The binder covers a patch of helices, strands and loops on a bacterial helix-turn-helix transcriptional regulator. It is an 86-residue minibinder that meets this surface mainly through the second of its three helices.

Target sequence: MSKPIPRECSIADALDLVGERWTLLVVRELSHGVRRFDQIVRNTGTSRDILTVRLRKLEAVGAVRRELYSTRPPRYEYHLTPAGAELCDVLITLMQWGDKHLNPEDPPLRWQHSCGNTLEPEVVCRHCGEKAREGAHSPSGRGALTEPVRVGES

Starting binder: GPIARLDELAAEKRVLFERVDDLDRRIAAARDGGASAALRARQAAVYDEIEIIHNQVYDTEGELEAESPEAYREYLERNLGPALYQ

Predicted starting complex, target first:
């Protein structure tokens, strides 16, 4: 009779925001300096009504802000906040994965980095520089893996 | 209330998009670049009006959500349907 409780995790919480279609592509456009509503619509291919919902949700969580650029009538540009700009690291790693596995012969977009090389991101632990995936162990906290205890019934 | 205002704004947007569609047809039928450029300029002005309506929709949806998150969700489901969840 027990019903399992979904494991709590910050990834699931983030997906409530960025897991909706178009949301990360909207962030991509803002990160490239595209700030006007109609241009975002054109570049993502989403509808205006959906874009409104996505932008309002991004604003509500503090990832995006509106900036007035004309007063008669009021017209707005959209900007990433510092919190929203941190999603760009997610985009960069997602792009790398997509380039490697989905577009291996001709990735659609390449970036140069200030180090002089084509950008190749890597996620590391800031304390030791080891690849985060290779060294991560021993999860703890309320989201750690647990098996539901089930009292059997027949 | 906000739902009635959103309905009014949607009706206004429909009229503006009908004008866009008419201008699309006239641009496609234009025989020279000067006539086409003039029609495109008119269409750009209609898109400016649509942006103004969008800003009012943006704010009015915020008002609806503040009054009732449940009513806002129901409004979105009725008006956007499957697109909301894709």
């Amino acid at each position: 009779m027990s019903k399992p409780i979904p494991r709590e995790c910050s990834i699931a919480d983030a997906l409530d925001l960025v897991g909706e279609r178009w949301t990360l592509l909207v962030v991509r456009e803002l990160s490239h300096g595209v700030r006007r509503f109609d241009q975002i619509v054109r570049n993502t291919g989403t509808s205006r009504d959906i874009l409104t919902v996505r932008l309002r949700k991004l604003e509500a969580v503090g990832a995006v802000r509106r900036e007035l650029y004309s007063t008669r009538p009021p017209r707005y540009e959209y900007h990433l906040t510092p919190a929203g700009a941190e999603l760009c690291d997610v985009l960069i790693t997602l792009m790398q994965w997509g380039d490697k596995h989905l577009n291996p012969e001709d990735p659609p977009l390449r970036w140069q980095h200030s180090c002089g090389n084509t950008l190749e991101p890597e996620v590391v632990c800031r304390h030791c520089g080891e690849k985060a995936r290779e060294g991560a162990h021993s999860p703890s906290g309320r989201g750690a893996l647990t098996e539901p205890v089930r009292v059997g019934e027949s | 209330g906000p739902i009635a205002r959103l309905d009014e704004l949607a009706a206004e947007k429909r009229v503006l998009f009908e004008r866009v569609d008419d201008l699309d047809r006239r641009i496609a039928a234009a025989r020279d670049g000067g006539a086409s450029a003039a029609l495109r300029a008119r269409q750009a002005a209609v898109y400016d009006e649509i942006e103004i309506i969008h800003n009012q929709v943006y704010d009015t949806e915020g008002e609806l959500e503040a009054e009732s998150p449940e009513a806002y969700r129901e409004y979105l489901e009725r008006n956007l349907g499957p697109a909301l969840y894709q």

All structures and outcomes here are computed predictions, judged at the interface, and none is measured. Every change is made in the binder and compared with the reference, the best design so far.

Trial 1 makes F17->E/E61->D/E65->K/Q86->E. F17 lies against target R48, E61 touches target R56, E65 forms a salt bridge with that arginine, and Q86 hydrogen-bonds to target R21, backbone to backbone. With these changes, predicted binding drops sharply, and no reliable complex emerges. Charge reversal beside R56 is a plausible cause, though it is not isolated.

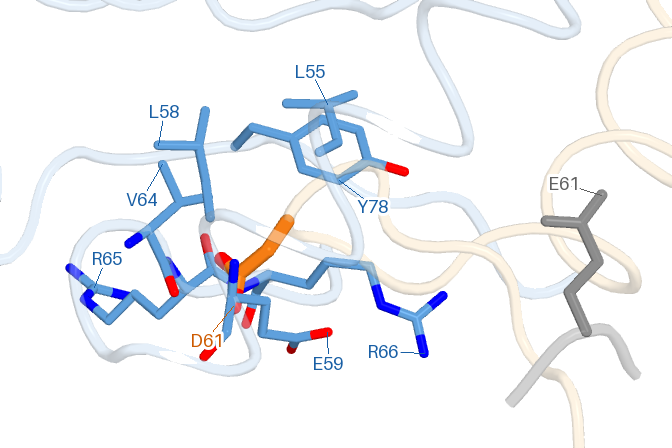
E61->D, overlaid on the earlier pose, with target L55, E59, R66 and Y78 (old side chain gray, new orange, target blue). Throughout, dashed lines are the polar contacts of just the one model drawn; the text follows the consensus of the predictions, so the two can differ.

Trial 2 makes I52->L in helix 2, where isoleucine rests on target P73. The variant is predicted to bind more strongly and becomes the reference. Leucine reaches both P73 and target R75, and binder E51 gains contact with target F37. Branching farther from the backbone probably suits this edge of the site.

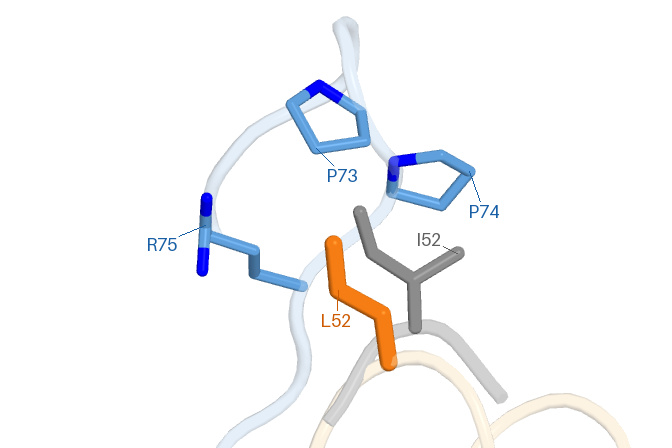
I52->L with target P73, P74 and R75.

Trial 3 makes L76->G in helix 3, removing a side chain that sits against target V53. Relative to the reference, the modelled interaction is much weaker. Glycine keeps no lasting contact, suggesting that V53 needs hydrophobic cover; glycine may also loosen the helix.

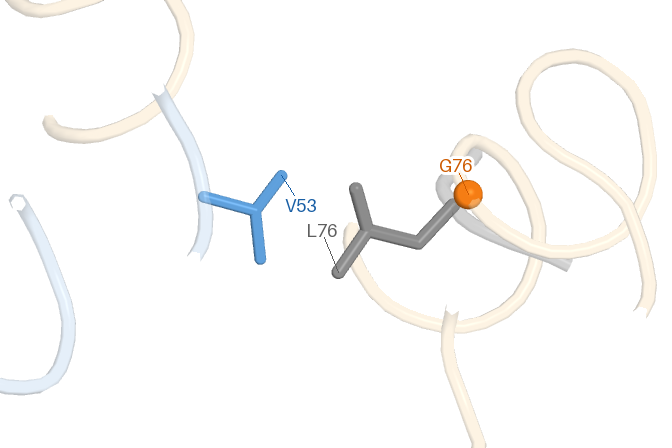
L76->G with target V53.

Trial 4 makes K13->Y/E61->G/Y72->F/L76->S. K13 pairs with target D49, E61 touches target R56, Y72 hydrogen-bonds to R56, and L76 covers target V53. The set is expected to lower affinity greatly. The binder cannot be placed with confidence, and the loss may be shared among the removed charges, hydroxyl and hydrophobic bulk.

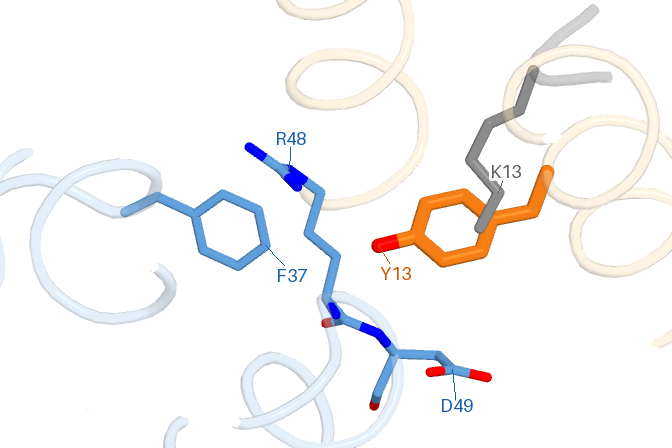
K13->Y with target F37, R48 and D49.

Trial 5 makes E65->M, replacing the helix 2 glutamate that forms a salt bridge with target R56. For predicted binding, this is very harmful. Methionine finds no stable partner, and contacts around binder E51 rearrange. The arginine apparently needs a countercharge here, which a nonpolar chain of similar length cannot supply.

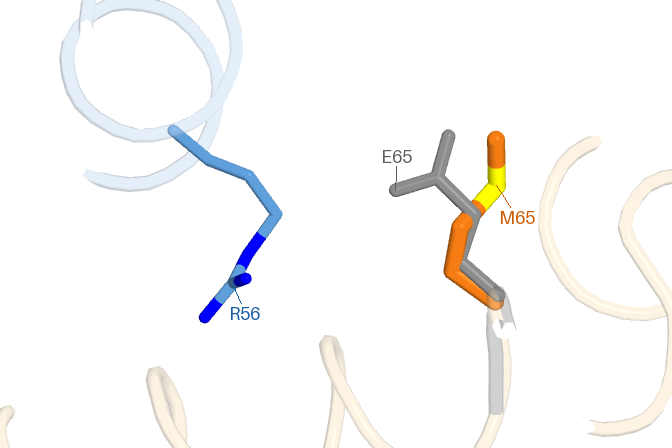
E65->M with target R56.

Trial 6 makes N55->H in helix 2, where asparagine hydrogen-bonds to the backbone of target P74 and touches target Y76. Predicted binding goes up, and H55 joins L52 in the reference. Histidine lies against target R75 and Y76 and hydrogen-bonds to the Y76 backbone, while binder D48 gains a backbone hydrogen bond with R75. A compact ring that both packs and hydrogen-bonds seems well matched to this strand.

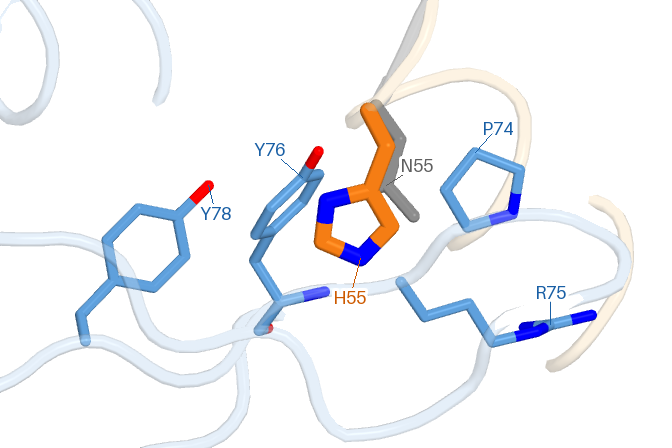
N55->H with target P74, R75, Y76 and Y78.

Trial 7 makes E61->F in helix 2, where glutamate now both touches target R56 and pairs with its charge. The variant seems, in the model, to bind about as strongly as the reference, which is kept. The ring spreads across target T52, V53 and R56. This packing may offset the loss of the salt bridge and of hydrogen bonds from binder D48 and H54.

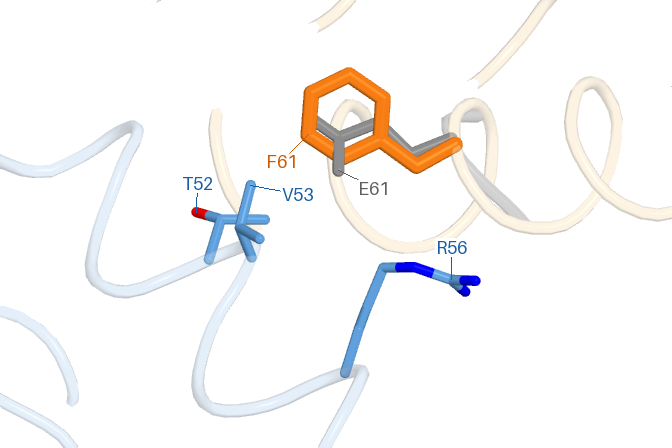
E61->F with target T52, V53 and R56.

Trial 8 makes L80->M in helix 3, where leucine rests on target D49 and I50. The computed interaction is neither stronger nor weaker, so leucine stays. Methionine keeps those contacts and adds target V53, while binder L84 replaces A83 against I50. The position appears to tolerate different hydrophobic shapes.

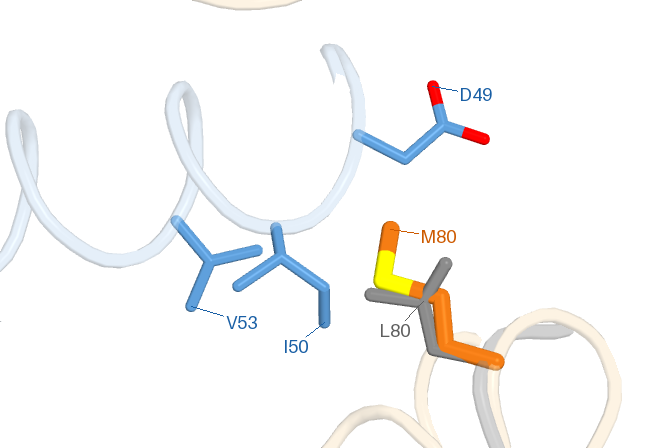
L80->M with target D49, I50 and V53.

Trial 9 makes L52->M/Y58->F/L80->E/Q86->R. L52 touches target P73, L80 covers target D49 and I50, and Q86 grazes target E20 and R21. Y58 nestles among target T52, L55, R56, R66 and Y78 and hydrogen-bonds to target E59. These changes are expected to reduce affinity severely, and they yield no dependable pose. Losing the tyrosine hydroxyl and placing an acid beside D49 are both possible causes.

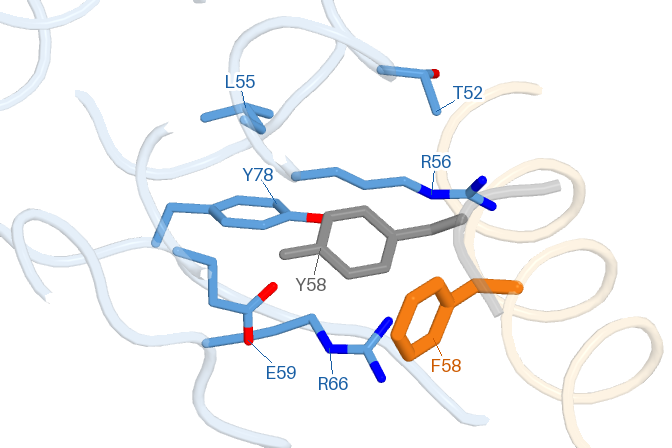
Y58->F with target T52, L55, R56, E59, R66 and Y78.

Trial 10 makes L84->V in the terminal loop, whose backbone here hydrogen-bonds to target R54. For predicted binding, the change is inconsequential, and it is not adopted. Valine preserves the bond, as expected of a backbone contact. It also touches target I50 and V53, with no evident payoff.

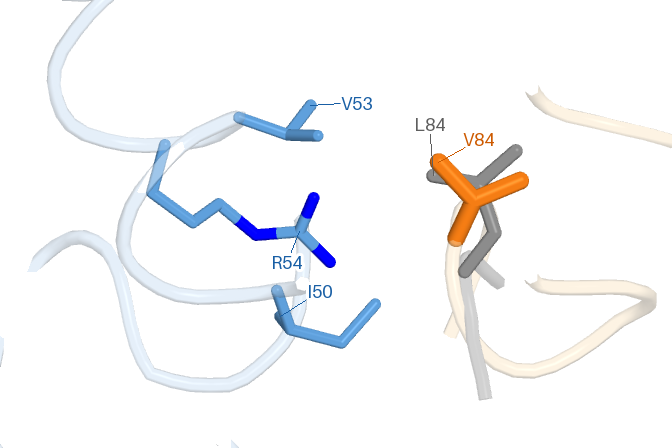
L84->V with target I50, V53 and R54.

Trial 11 makes G62->Q in helix 2, where glycine only brushes target R56. Predicted binding falls steeply, leaving no credible docked arrangement. There may be no room for a long side chain where the helix passes this arginine.

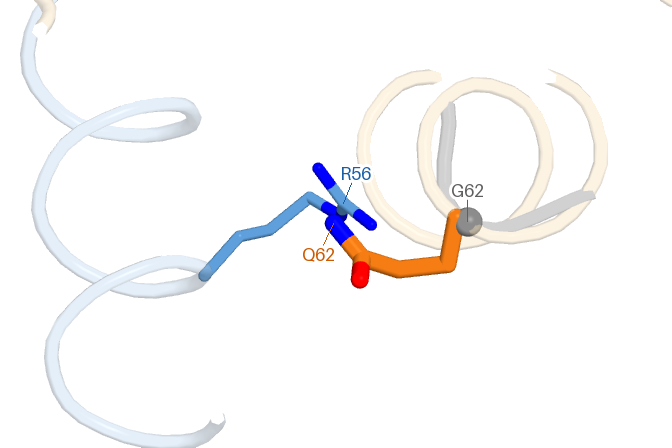
G62->Q, overlaid on the earlier pose, with target R56.

Trial 12 makes Q43->R/L52->V/E61->H/L80->R. Q43 has no persistent target contact, while L52, E61 and L80 meet target P73, R56 and D49/I50, respectively. The variant is modelled as binding far less strongly than the reference. Valine still reaches P73, and histidine touches target T52 and R56 without a salt bridge, but neither new arginine engages the target. Uncovering I50 may contribute to the loss.

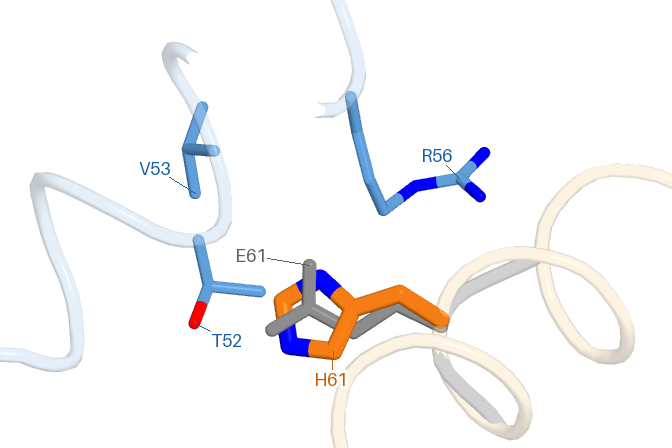
E61->H with target T52, V53 and R56.

Trial 13 makes F17->D/Y47->W/L52->D/E65->Y. F17 lies on target R48, Y47 skims target D38 and R48, L52 touches target P73, and E65 pairs with target R56. Together they make the predicted interaction much weaker. Binder D17 and D21 form salt bridges with R48, and tryptophan contacts target D38, V41 and R48, but binder D52 and Y65 disengage. The gains apparently cannot replace the lost packing and the E65 charge, whose removal alone is costly in trial 5.

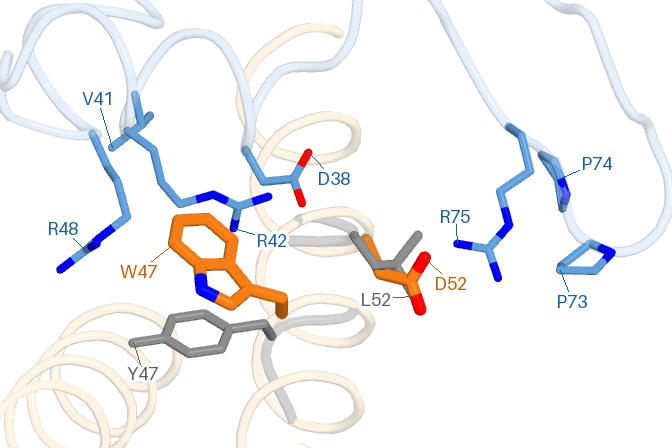
Y47->W and L52->D with target D38, V41, R48, P73 and R75.

Trial 14 makes K13->Y/H55->W/E61->Q/L80->K. K13 and E61 form salt bridges with target D49 and R56, H55 binds the target strand at R75 and Y76, and L80 covers target D49 and I50. Affinity is expected to fall markedly. The binder shifts, bringing tyrosine onto target F37 and R48, tryptophan onto R66, Y76 and Y78, and glutamine onto D49, T52 and R56, while lysine scarcely reaches I50. These contacts probably compensate poorly for the lost salt bridges and histidine hydrogen bond.

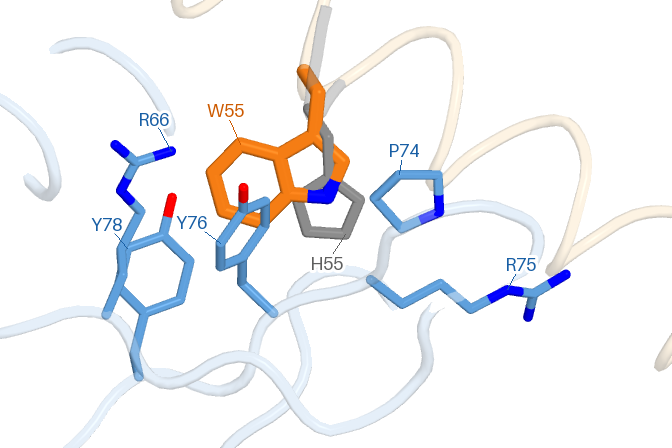
H55->W with target R66, R75, Y76 and Y78.

Trial 15 makes G62->E, again replacing the glycine that brushes target R56. For predicted binding, this is highly detrimental, and no trustworthy complex results. Glutamate fares like glutamine despite a charge complementary to arginine, which points to crowding as the likely problem.

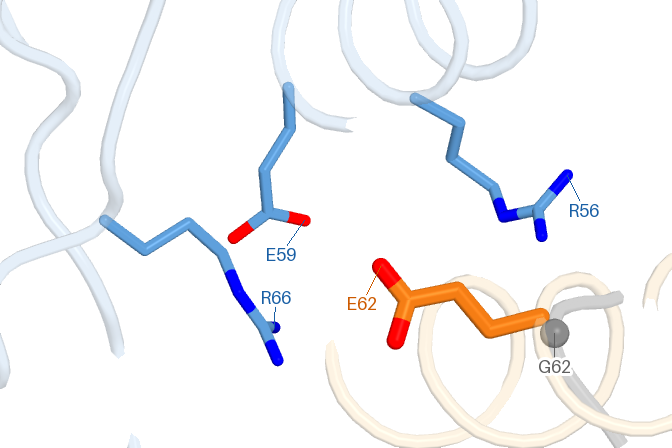
G62->E, overlaid on the earlier pose, with target R56, E59 and R66.

Trial 16 makes K13->R/E61->F/L80->I/L84->V. K13 and E61 pair with target D49 and R56, L80 covers target D49 and I50, and the L84 backbone bonds to target R54. Predicted binding rises, and this variant becomes the reference. Arginine keeps the salt bridge, isoleucine the packing and valine the backbone bond. Phenylalanine covers target T52, V53 and R56, valine also touches V53, and binder Y72 loses its hydrogen bond to R56. E61->F and L84->V are each neutral alone, so the gain may come from the other changes or from the combination; the contacts do not settle which.

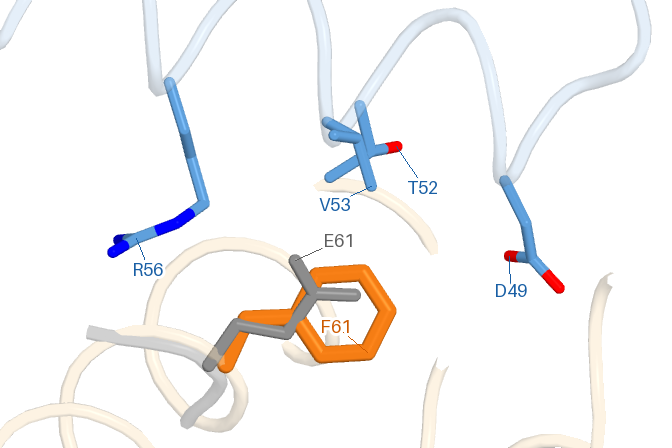
E61->F with target D49, T52, V53 and R56.

The best design overall carries K13->R/I52->L/N55->H/E61->F/L80->I/L84->V. It is predicted to bind far better than the start, through a confidently modelled interface.

Final binder: GPIARLDELAAERRVLFERVDDLDRRIAAARDGGASAALRARQAAVYDEIELIHHQVYDTFGELEAESPEAYREYLERNIGPAVYQ

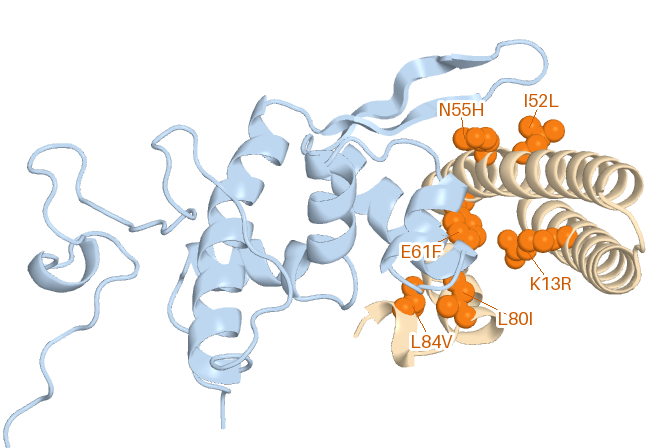
The final complex, with the target pale blue, the binder pale orange and side chains that differ from the start as orange spheres.

Against this target, the predictions favor an acid at binder position 65 for target R56, glycine at 62, and a hydrophobic side chain at 76 over target V53. Leucine at 52 and histidine at 55 suit the target's P73 to Y76 stretch. Position 61 accepts glutamate or phenylalanine, and 80 accepts leucine, methionine or isoleucine against target I50. The best design also retains a basic residue at 13 for target D49, acids at 48 and 59 for target R75 and R66, and H54 and Y58 at the center of the interface, although none is tested alone. The predictions argue against removing the charge at 65, putting long side chains at 62, or stripping the side chain from 76. Charged residues at 80 also look unfavorable, but appear only alongside other changes.